Student: What is the target, and where does the binder sit on it?

Tutor: It is an SsgA family sporulation and cell division regulator from Streptomyces. The site combines hydrophobic strand residues with surrounding loops rich in acidic side chains. Every structure and effect we discuss comes from a computed prediction, not a measurement.

Student: Here is the target sequence: MSWDVILLRLPDDVTSVQEIPANYTPDPLGRRHDVLAAVTQAVPDVDLSDPAWGELSGPTWSIELNIGSEDPVDSVMLHIRGSGDDVLTPVLRLAEALRCKALDCAEGDLITPGQTSGWHAFQQFRDRVVGPSQ

And here is the starting design, a 70-residue helical minibinder: MNKKDRPVYNDKIVGFEIIARAQSIVSPDDTESLKRIEELRQQLKEASSDFSARNTILALIVLLRKIKSQ

Predicted structure:
Amino acid sequence: MSWDVILLRLPDDVTSVQEIPANYTPDPLGRRHDVLAAVTQAVPDVDLSDPAWGELSGPTWSIELNIGSEDPVDSVMLHIRGSGDDVLTPVLRLAEALRCKALDCAEGDLITPGQTSGWHAFQQFRDRVVGPSQ
Amino acid sequence: MNKKDRPVYNDKIVGFEIIARAQSIVSPDDTESLKRIEELRQQLKEASSDFSARNTILALIVLLRKIKSQ
């Protein structure tokens, strides 16, 4: 079970999903070469041996990065597993490096340094389903 | 294939999970949201690129948030 986060180019002044116009079409994140370089700069430990599918591991968490093979790159999908707030650091670094917003696909919220409740909700739900001792 | 152990239809899977969440909470009387869910489901099925699927995913997130706020 993964926590899925999409990185999308949204207007800088958007502070909630409710502010996004219906049928809004984001601009691309950038040319594929530039996106790959920005990802590596933001999270130098990322494994991009397959540049369409990045892998990043931390002590208690993992992130898979679905960058895809198109040029330009319109968005990046993150699949996040594990636990602990340390994972939010690379998520926010990626959003900053790509000059984009991070959206929680489960709760439908923007993720910011002050708004990380979706990650905590996902961990609590997963723990209730699996149990804390498992 | 060009990539080890990659999931097939990964973006579409995320989109279908959002649809399932929206359907689980949408009122059966909310015919506009039900219609929109089906339009976006069809768009997601027909997506031929990561771009097309992810535009649909954004529209689904916006719809999910609207439904949760009602």
């Amino acid at each position: 079970m993964s926590w899925d986060v999409i990185l999308l180019r949204l207007p800088d002044d958007v502070t909630s999903v409710q502010e996004i116009p219906a049928n809004y079409t984001p601009d691309p994140l950038g040319r594929r070469h530039d996106v790959l370089a920005a990802v590596t700069q933001a999270v130098p430990d990322v494994d991009l041996s397959d540049p369409a599918w990045g892998e990043l591991s931390g002590p208690t968490w993992s992130i898979e990065l679905n960058i895809g093979s198109e040029d330009p790159v319109d968005s990046v999908m993150l699949h996040i597993r594990g636990s602990g707030d340390d994972v939010l650091t690379p998520v926010l670094r990626l959003a900053e490096a790509l000059r984009c917003k991070a959206l929680d696909c489960a709760e439908g919220d923007l993720i910011t340094p002050g708004q990380t409740s979706g990650w905590h909700a996902f961990q609590q739900f997963r723990d209730r389903v699996v149990g804390p001792s498992q | 294939m060009n990539k080890k152990d990659r999931p097939v239809y990964n973006d579409k899977i995320v989109g279908f999970e959002i649809i399932a969440r929206a359907q689980s909470i949408v009122s059966p009387d909310d015919t506009e949201s039900l219609k929109r869910i089906e339009e976006l489901r069809q768009q997601l099925k027909e997506a031929s690129s990561d771009f097309s699927a992810r535009n649909t995913i954004l529209a689904l997130i916006v719809l999910l948030r609207k439904i949760k706020s009602q």

The first round is F51K, on the binder's third helix. How does it fare?

Tutor: It is expected to be a much stronger binder and becomes the running best. Phe51 rests against the target's Asp74. Lysine keeps that contact, adding a salt bridge to Asp74 and a backbone hydrogen bond to target Glu70, while binder Pro7 and Asp50 also gain backbone bonds. A flexible chain probably suits this acidic edge better than an aromatic ring.

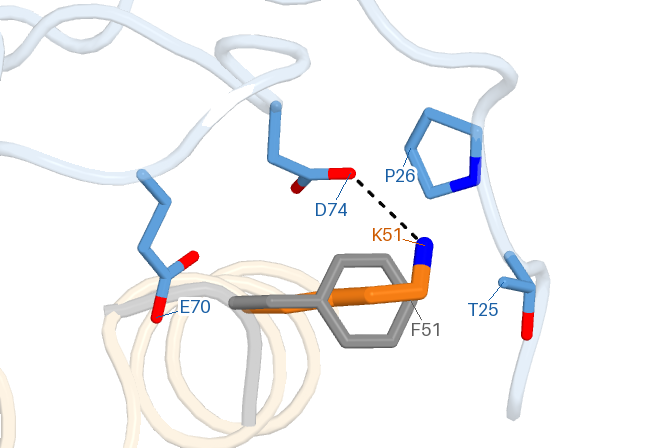
F51K near target Glu70 and Asp74, with the old side chain gray, the new one orange and target residues blue. In every panel, a dashed line is a polar contact in that particular model; the discussion ignores those that don't recur across predictions.

Student: What about K51G at the same position?

Tutor: A weaker binder is expected, so lysine stays. Glycine loses target Asp74 and only grazes Glu70, and binder Pro7 and Asp11 lose their hydrogen bonds to target Asn66. Having no side chain, glycine may also loosen the helix.

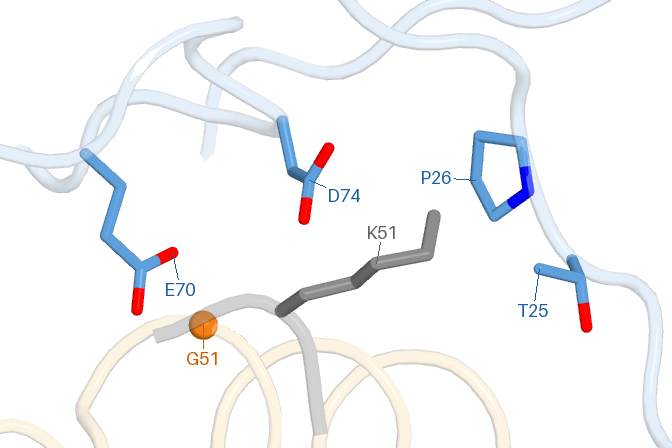
K51G beside target Glu70 and Asp74.

Student: And R6F, on the first helix?

Tutor: Predicted binding is about the same, and the edit is not kept. Arg6 forms a salt bridge with target Asp50 and leans on Trp53. Phenylalanine retains only the tryptophan contact, which suggests the bridge is dispensable.

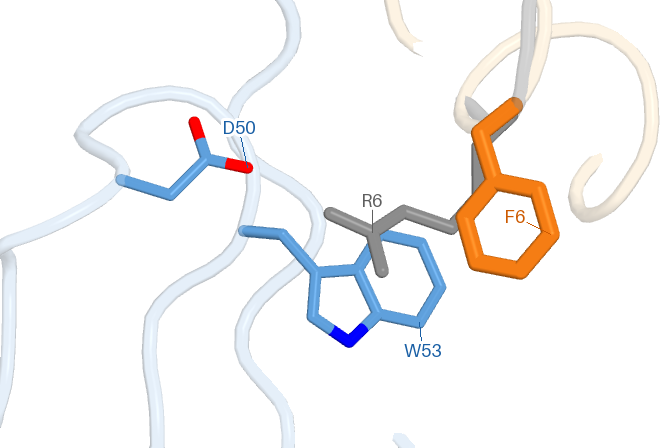
R6F with target Asp50 and Trp53.

Student: What does P7Y do?

Tutor: It is expected to bind about as well, so proline remains. Tyrosine preserves proline's contacts with target Asn66 and Gly68 and also reaches Asp50, Ala52 and Trp53. Binder Asp11 and Lys51 lose hydrogen bonds, however, perhaps offsetting the gains.

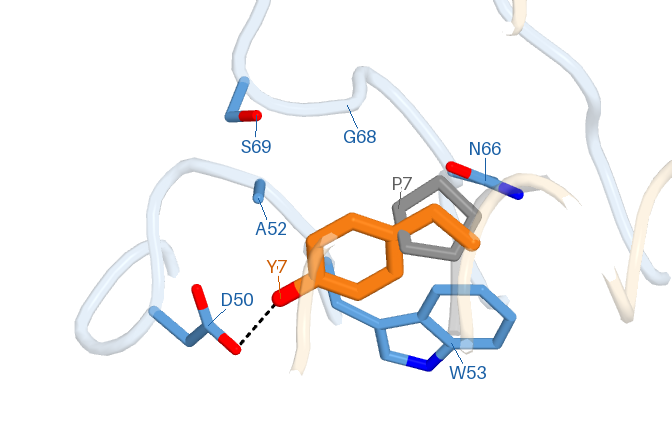
P7Y among target Asp50, Trp53, Asn66 and Gly68.

Student: How about N10M?

Tutor: This variant is expected to be a stronger binder and takes over as the running best. Both side chains lie against target Trp53, but the longer, less polar methionine may cover the ring better. Elsewhere, binder Arg54 picks up target Val76.

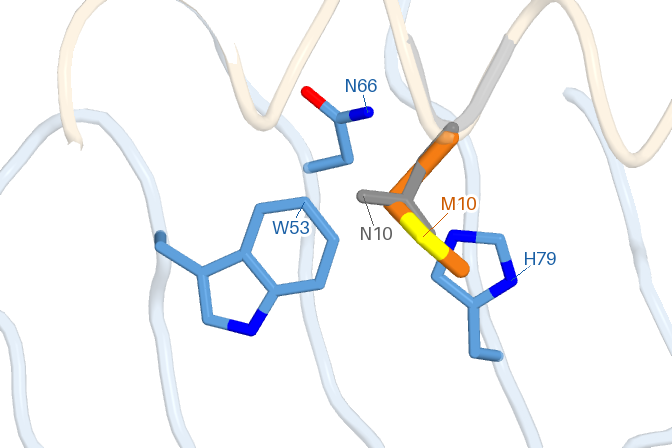
N10M near target Trp53, Asn66 and His79.

Student: What happens with D50E/R54M?

Tutor: The pair is expected to make a stronger binder, and both edits are carried forward. Binder Glu50 keeps aspartate's contacts with target Glu70, touches Gly68 and adds hydrogen bonds to the backbone of Ser69 and Glu70. Binder Met54 gives up arginine's hydrogen bonds to target Asn66 and Ser75 and settles against Leu8, Pro26, Asp74 and Ser75. Binder Lys51 loses its salt bridge. Neither edit can be credited alone.

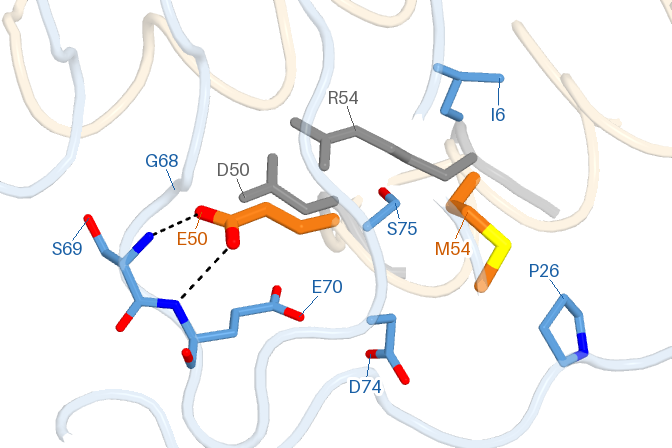
D50E/R54M with target Pro26, Ser69, Glu70 and Ser75.

Student: And if M54S follows?

Tutor: Expected binding hardly moves, and methionine stays. Serine trades methionine's packing for a hydrogen bond to target Ser75, while binder Ile57 gains contact with target Ile6. Bulk seems optional here.

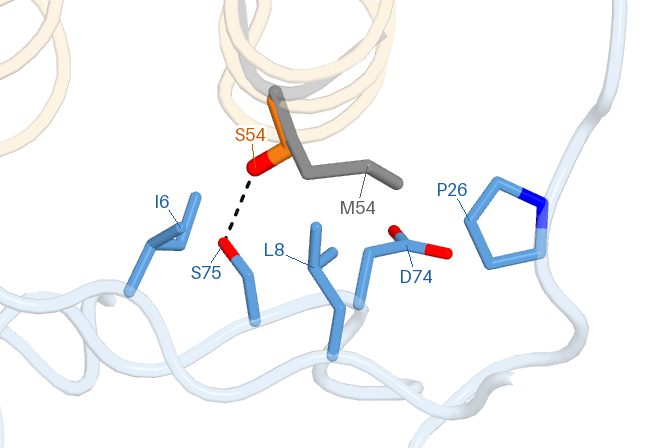
M54S near target Leu8, Pro26 and Ser75.

Student: What comes of E17M?

Tutor: No real change is predicted, so it is set aside. Binder Glu17 sits near the like charge of target Asp4, which methionine only brushes. Any relief from repulsion may be cancelled as binder Arg21 loses its hydrogen bond to the backbone of target Ala106.

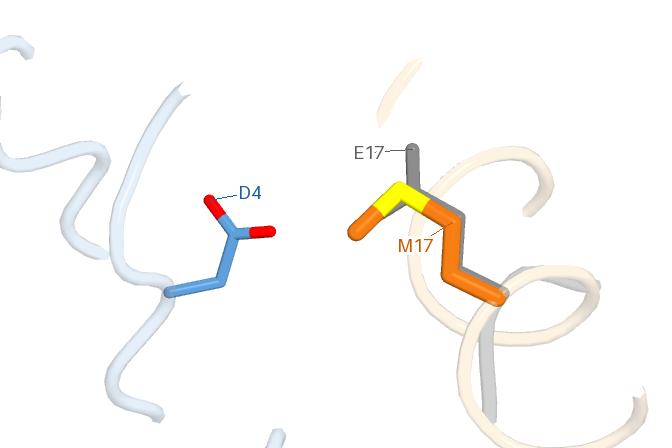
E17M beside target Asp4.

Student: How does R6I compare?

Tutor: It is expected to match the running best, without replacing it. Arginine touches target Trp53, whereas isoleucine has no lasting partner, so this position appears to contribute little.

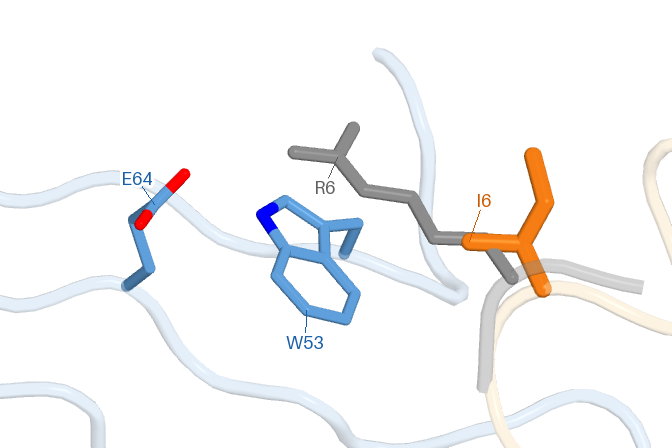
R6I with target Trp53 and Glu64.

Student: What about I57Q/V62A, on the third helix?

Tutor: This is expected to be a much weaker binder and is dropped. Ile57 lies against target Met77, which glutamine scarcely reaches. Val62 meets target Ile20, while alanine contacts Val17 and Gln18 instead. Binder Ile18 also loses target Cys105. Poorer hydrophobic packing is a likely cause, despite new salt bridges elsewhere, but the edits cannot be separated.

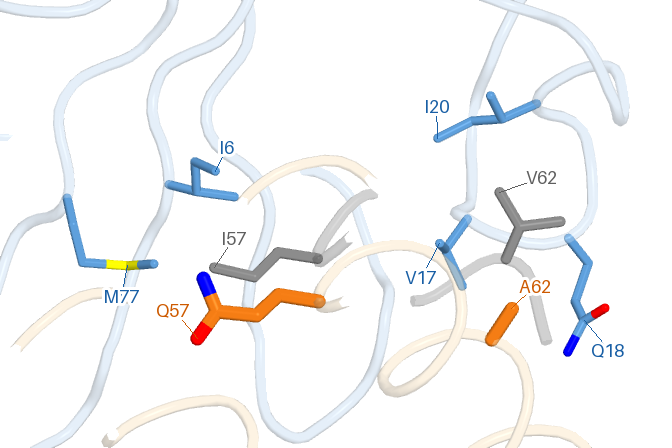
I57Q/V62A among target Val17, Gln18, Ile20 and Met77.

Student: And I57Y/I61K?

Tutor: Again a far weaker binder is expected, and both isoleucines stay. Ile57 contacts target Met77, and Ile61 nestles among target Val17, Leu103, Cys105 and Gly108. The variant cannot be placed reliably, so its contacts are unknown. Burying a charge or crowding in a ring could each be responsible.

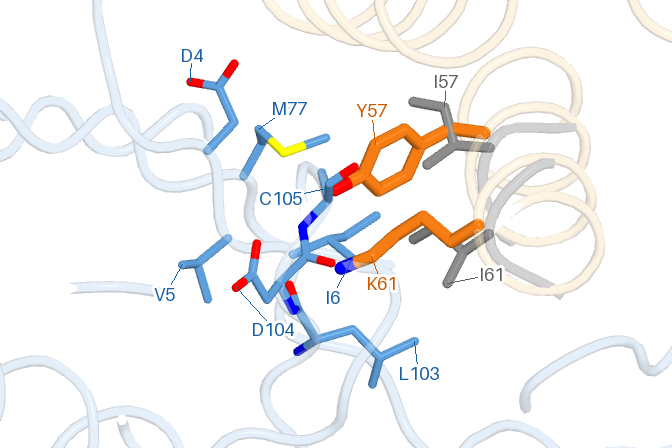
I57Y/I61K laid onto the earlier design's pose, near target Ile6, Met77, Leu103 and Cys105.

Student: What does the round with E50N/K51M give?

Tutor: A binder of similar predicted strength, which is not adopted. Asparagine loses glutamate's side-chain hydrogen bonds to the target loop. Methionine, like lysine, touches target Asp74 and bonds to Glu70 through its backbone. In this setting, binder position 51 apparently needs no positive charge.

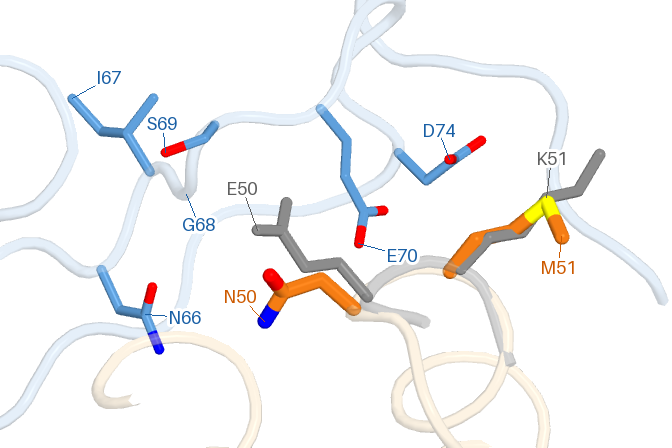
E50N/K51M beside target Ser69, Glu70 and Asp74.

Student: How about S49N, in the loop before the third helix?

Tutor: Binding is expected to stay level, so serine remains. Either residue only skims target Glu70, and binder Lys51 loses its backbone bond there at no evident cost.

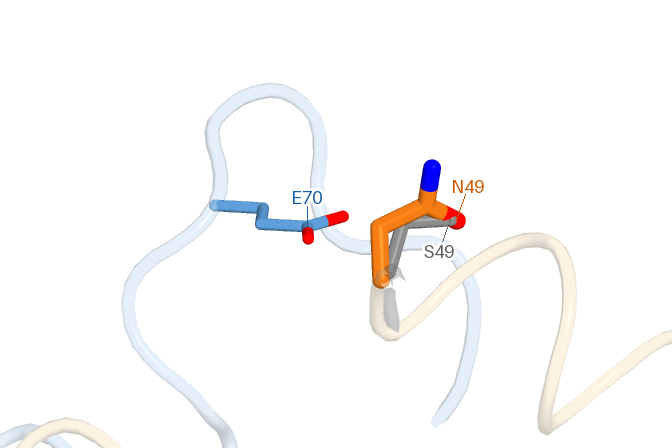
S49N near target Glu70.

Student: What is the effect of P7K?

Tutor: Neither a stronger nor a weaker binder is expected, and proline is retained. Lysine still contacts target Asn66 and Gly68, and it hydrogen bonds to the backbone of Asn66 and Ser75. Binder Asp11 and Glu50 lose bonds nearby, so this may be an even exchange.

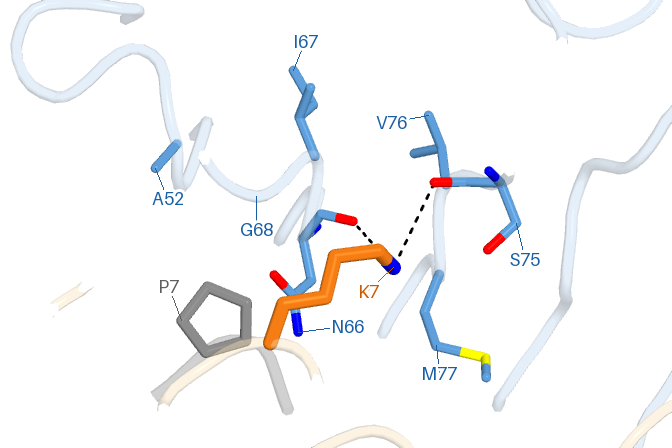
P7K among target Asn66, Ile67, Gly68 and Ser75.

Student: And L58W?

Tutor: Its predicted strength is much the same, so leucine stays. Leu58 contacts target Leu8 and Pro26, and tryptophan extends to Leu10, Val17, Ile20, Tyr24 and Leu103 as well. Yet binder Ile57 loses target Met77, and binder Ile61 loses target Val17 and Cys105. The ring seems to gain at its neighbors' expense.

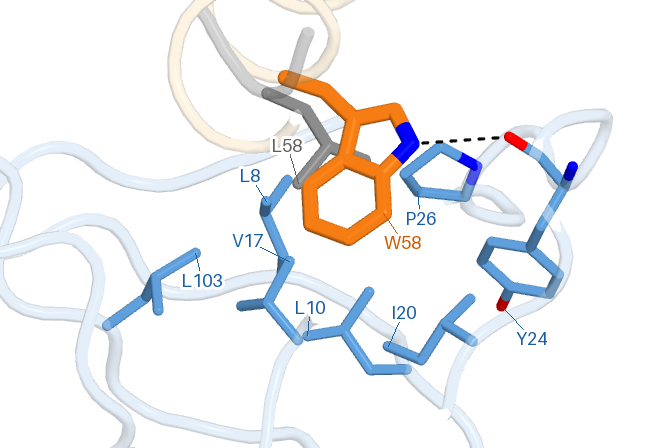
L58W with target Leu8, Val17, Ile20, Tyr24 and Pro26.

Student: Where does E50V/L64K land?

Tutor: It is expected to be a weaker binder and is not kept. Valine cannot make glutamate's side-chain bonds to target Ser69 and Glu70. Binder Leu64 lightly touches the target stretch from Cys105 to Gly108, where lysine bonds to the backbone of Ala106. Binder Arg21 loses its own bond there, and binder Ile18 loses target Cys105. Either edit could be at fault.

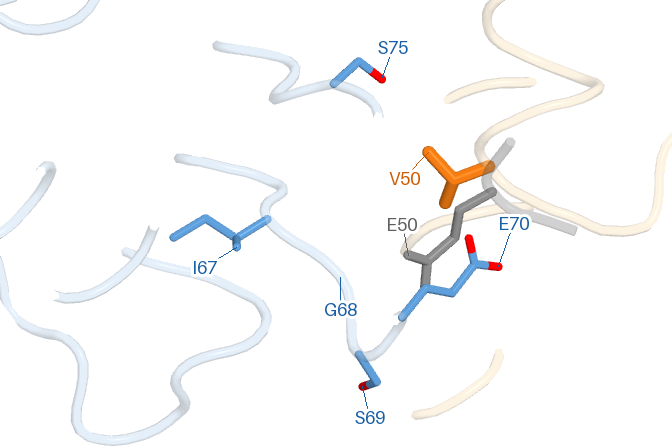
E50V near target Gly68, Ser69 and Glu70.

Student: What about E50Q/N55S?

Tutor: Comparable binding is predicted, and the running best stands. Glutamine hydrogen bonds to target Asn66 in place of glutamate's side-chain bonds to the loop. Binder Asn55 hardly reaches target Thr25 and Pro26, so serine probably forfeits little by missing them.

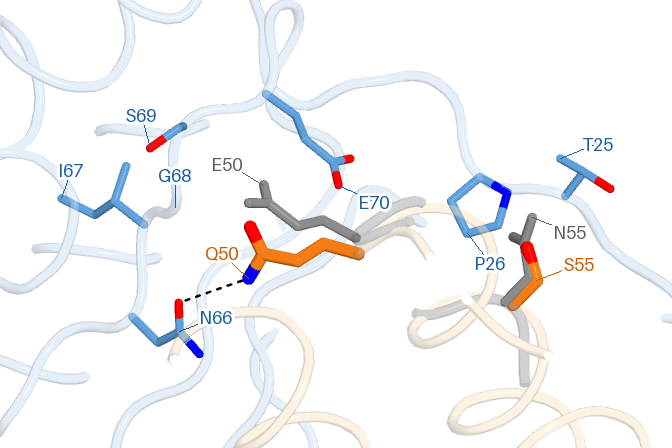
E50Q/N55S with target Thr25, Pro26, Asn66 and Glu70.

Student: How does M10R/E50M turn out?

Tutor: It is expected to be an equally strong binder, roughly, and is not carried forward. Arginine keeps methionine's contact with target Trp53, despite approaching the like charge of Arg81, which fits the idea that a long chain helps there. Binder Met50 lacks glutamate's side-chain bonds but holds its backbone bond to target Glu70.

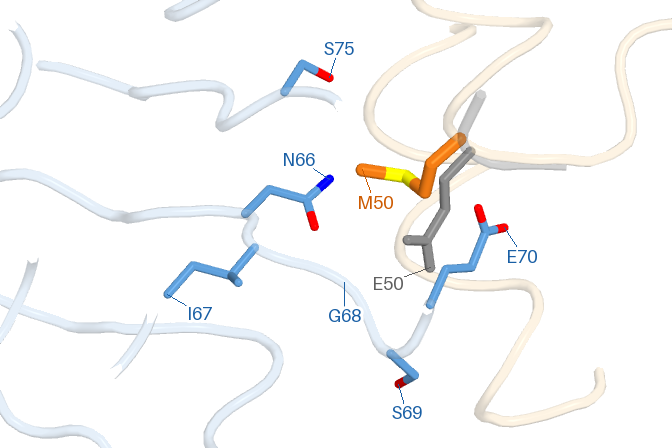
E50M beside target Gly68, Ser69 and Glu70.

Student: And S49N/N55L?

Tutor: Expected binding is essentially unchanged, so neither edit is kept. Binder position 49 still only grazes target Glu70. Leucine sits more fully against target Thr25 than asparagine does, with no apparent benefit.

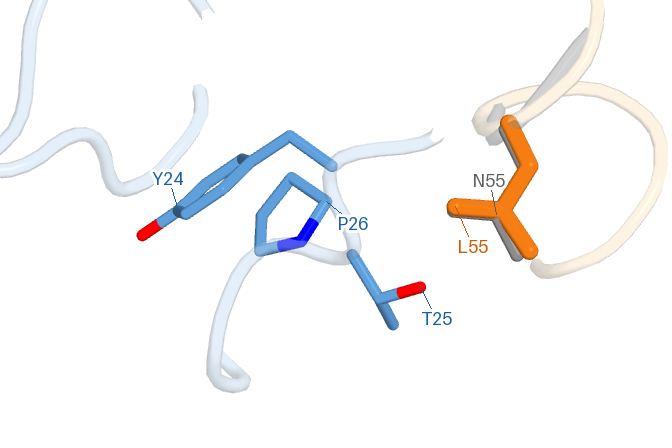
N55L near target Tyr24, Thr25 and Pro26.

Student: Which design is best overall?

Tutor: The one carrying N10M/D50E/F51K/R54M. It is expected to be a much stronger binder than the start, and its interface is predicted with confidence. Its sequence is: MNKKDRPVYMDKIVGFEIIARAQSIVSPDDTESLKRIEELRQQLKEASSEKSAMNTILALIVLLRKIKSQ

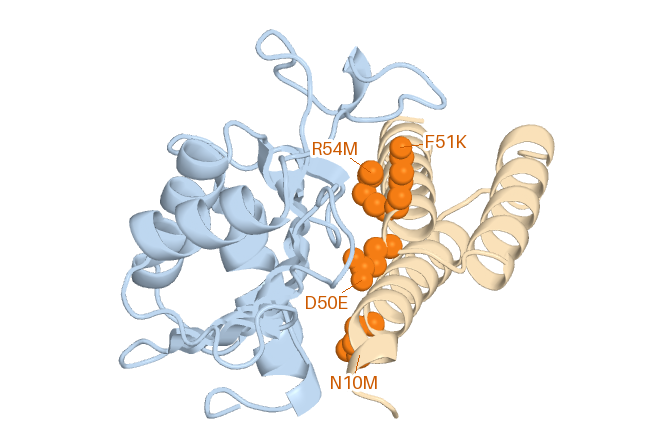
The whole final complex, with the target pale blue, the binder pale orange and the side chains of N10M/D50E/F51K/R54M as orange spheres.

Student: So what does this target want from a binder?

Tutor: The predictions favor a hydrophobic face on the third helix, with binder Ile57 on target Met77, Leu58 on Leu8 and Pro26, Ile61 around Leu103 and Cys105, and Val62 on Ile20. Binder Val14 and Ile18 add packing, and binder Arg65 and Lys68 pair with target Asp109 and Glu107, though no edit tests those positions.

Around that face, they favor long, flexible side chains at binder position 51, beside target Asp74, and at position 10, against target Trp53. Glutamate and methionine at binder positions 50 and 54 do well together, although both positions accept alternatives.

They disfavor phenylalanine or glycine at binder position 51, the E50V/L64K pair and, above all, paired edits that make the hydrophobic face smaller or more polar. Extra contacts bring no predicted advantage in the variants where neighbors lose theirs.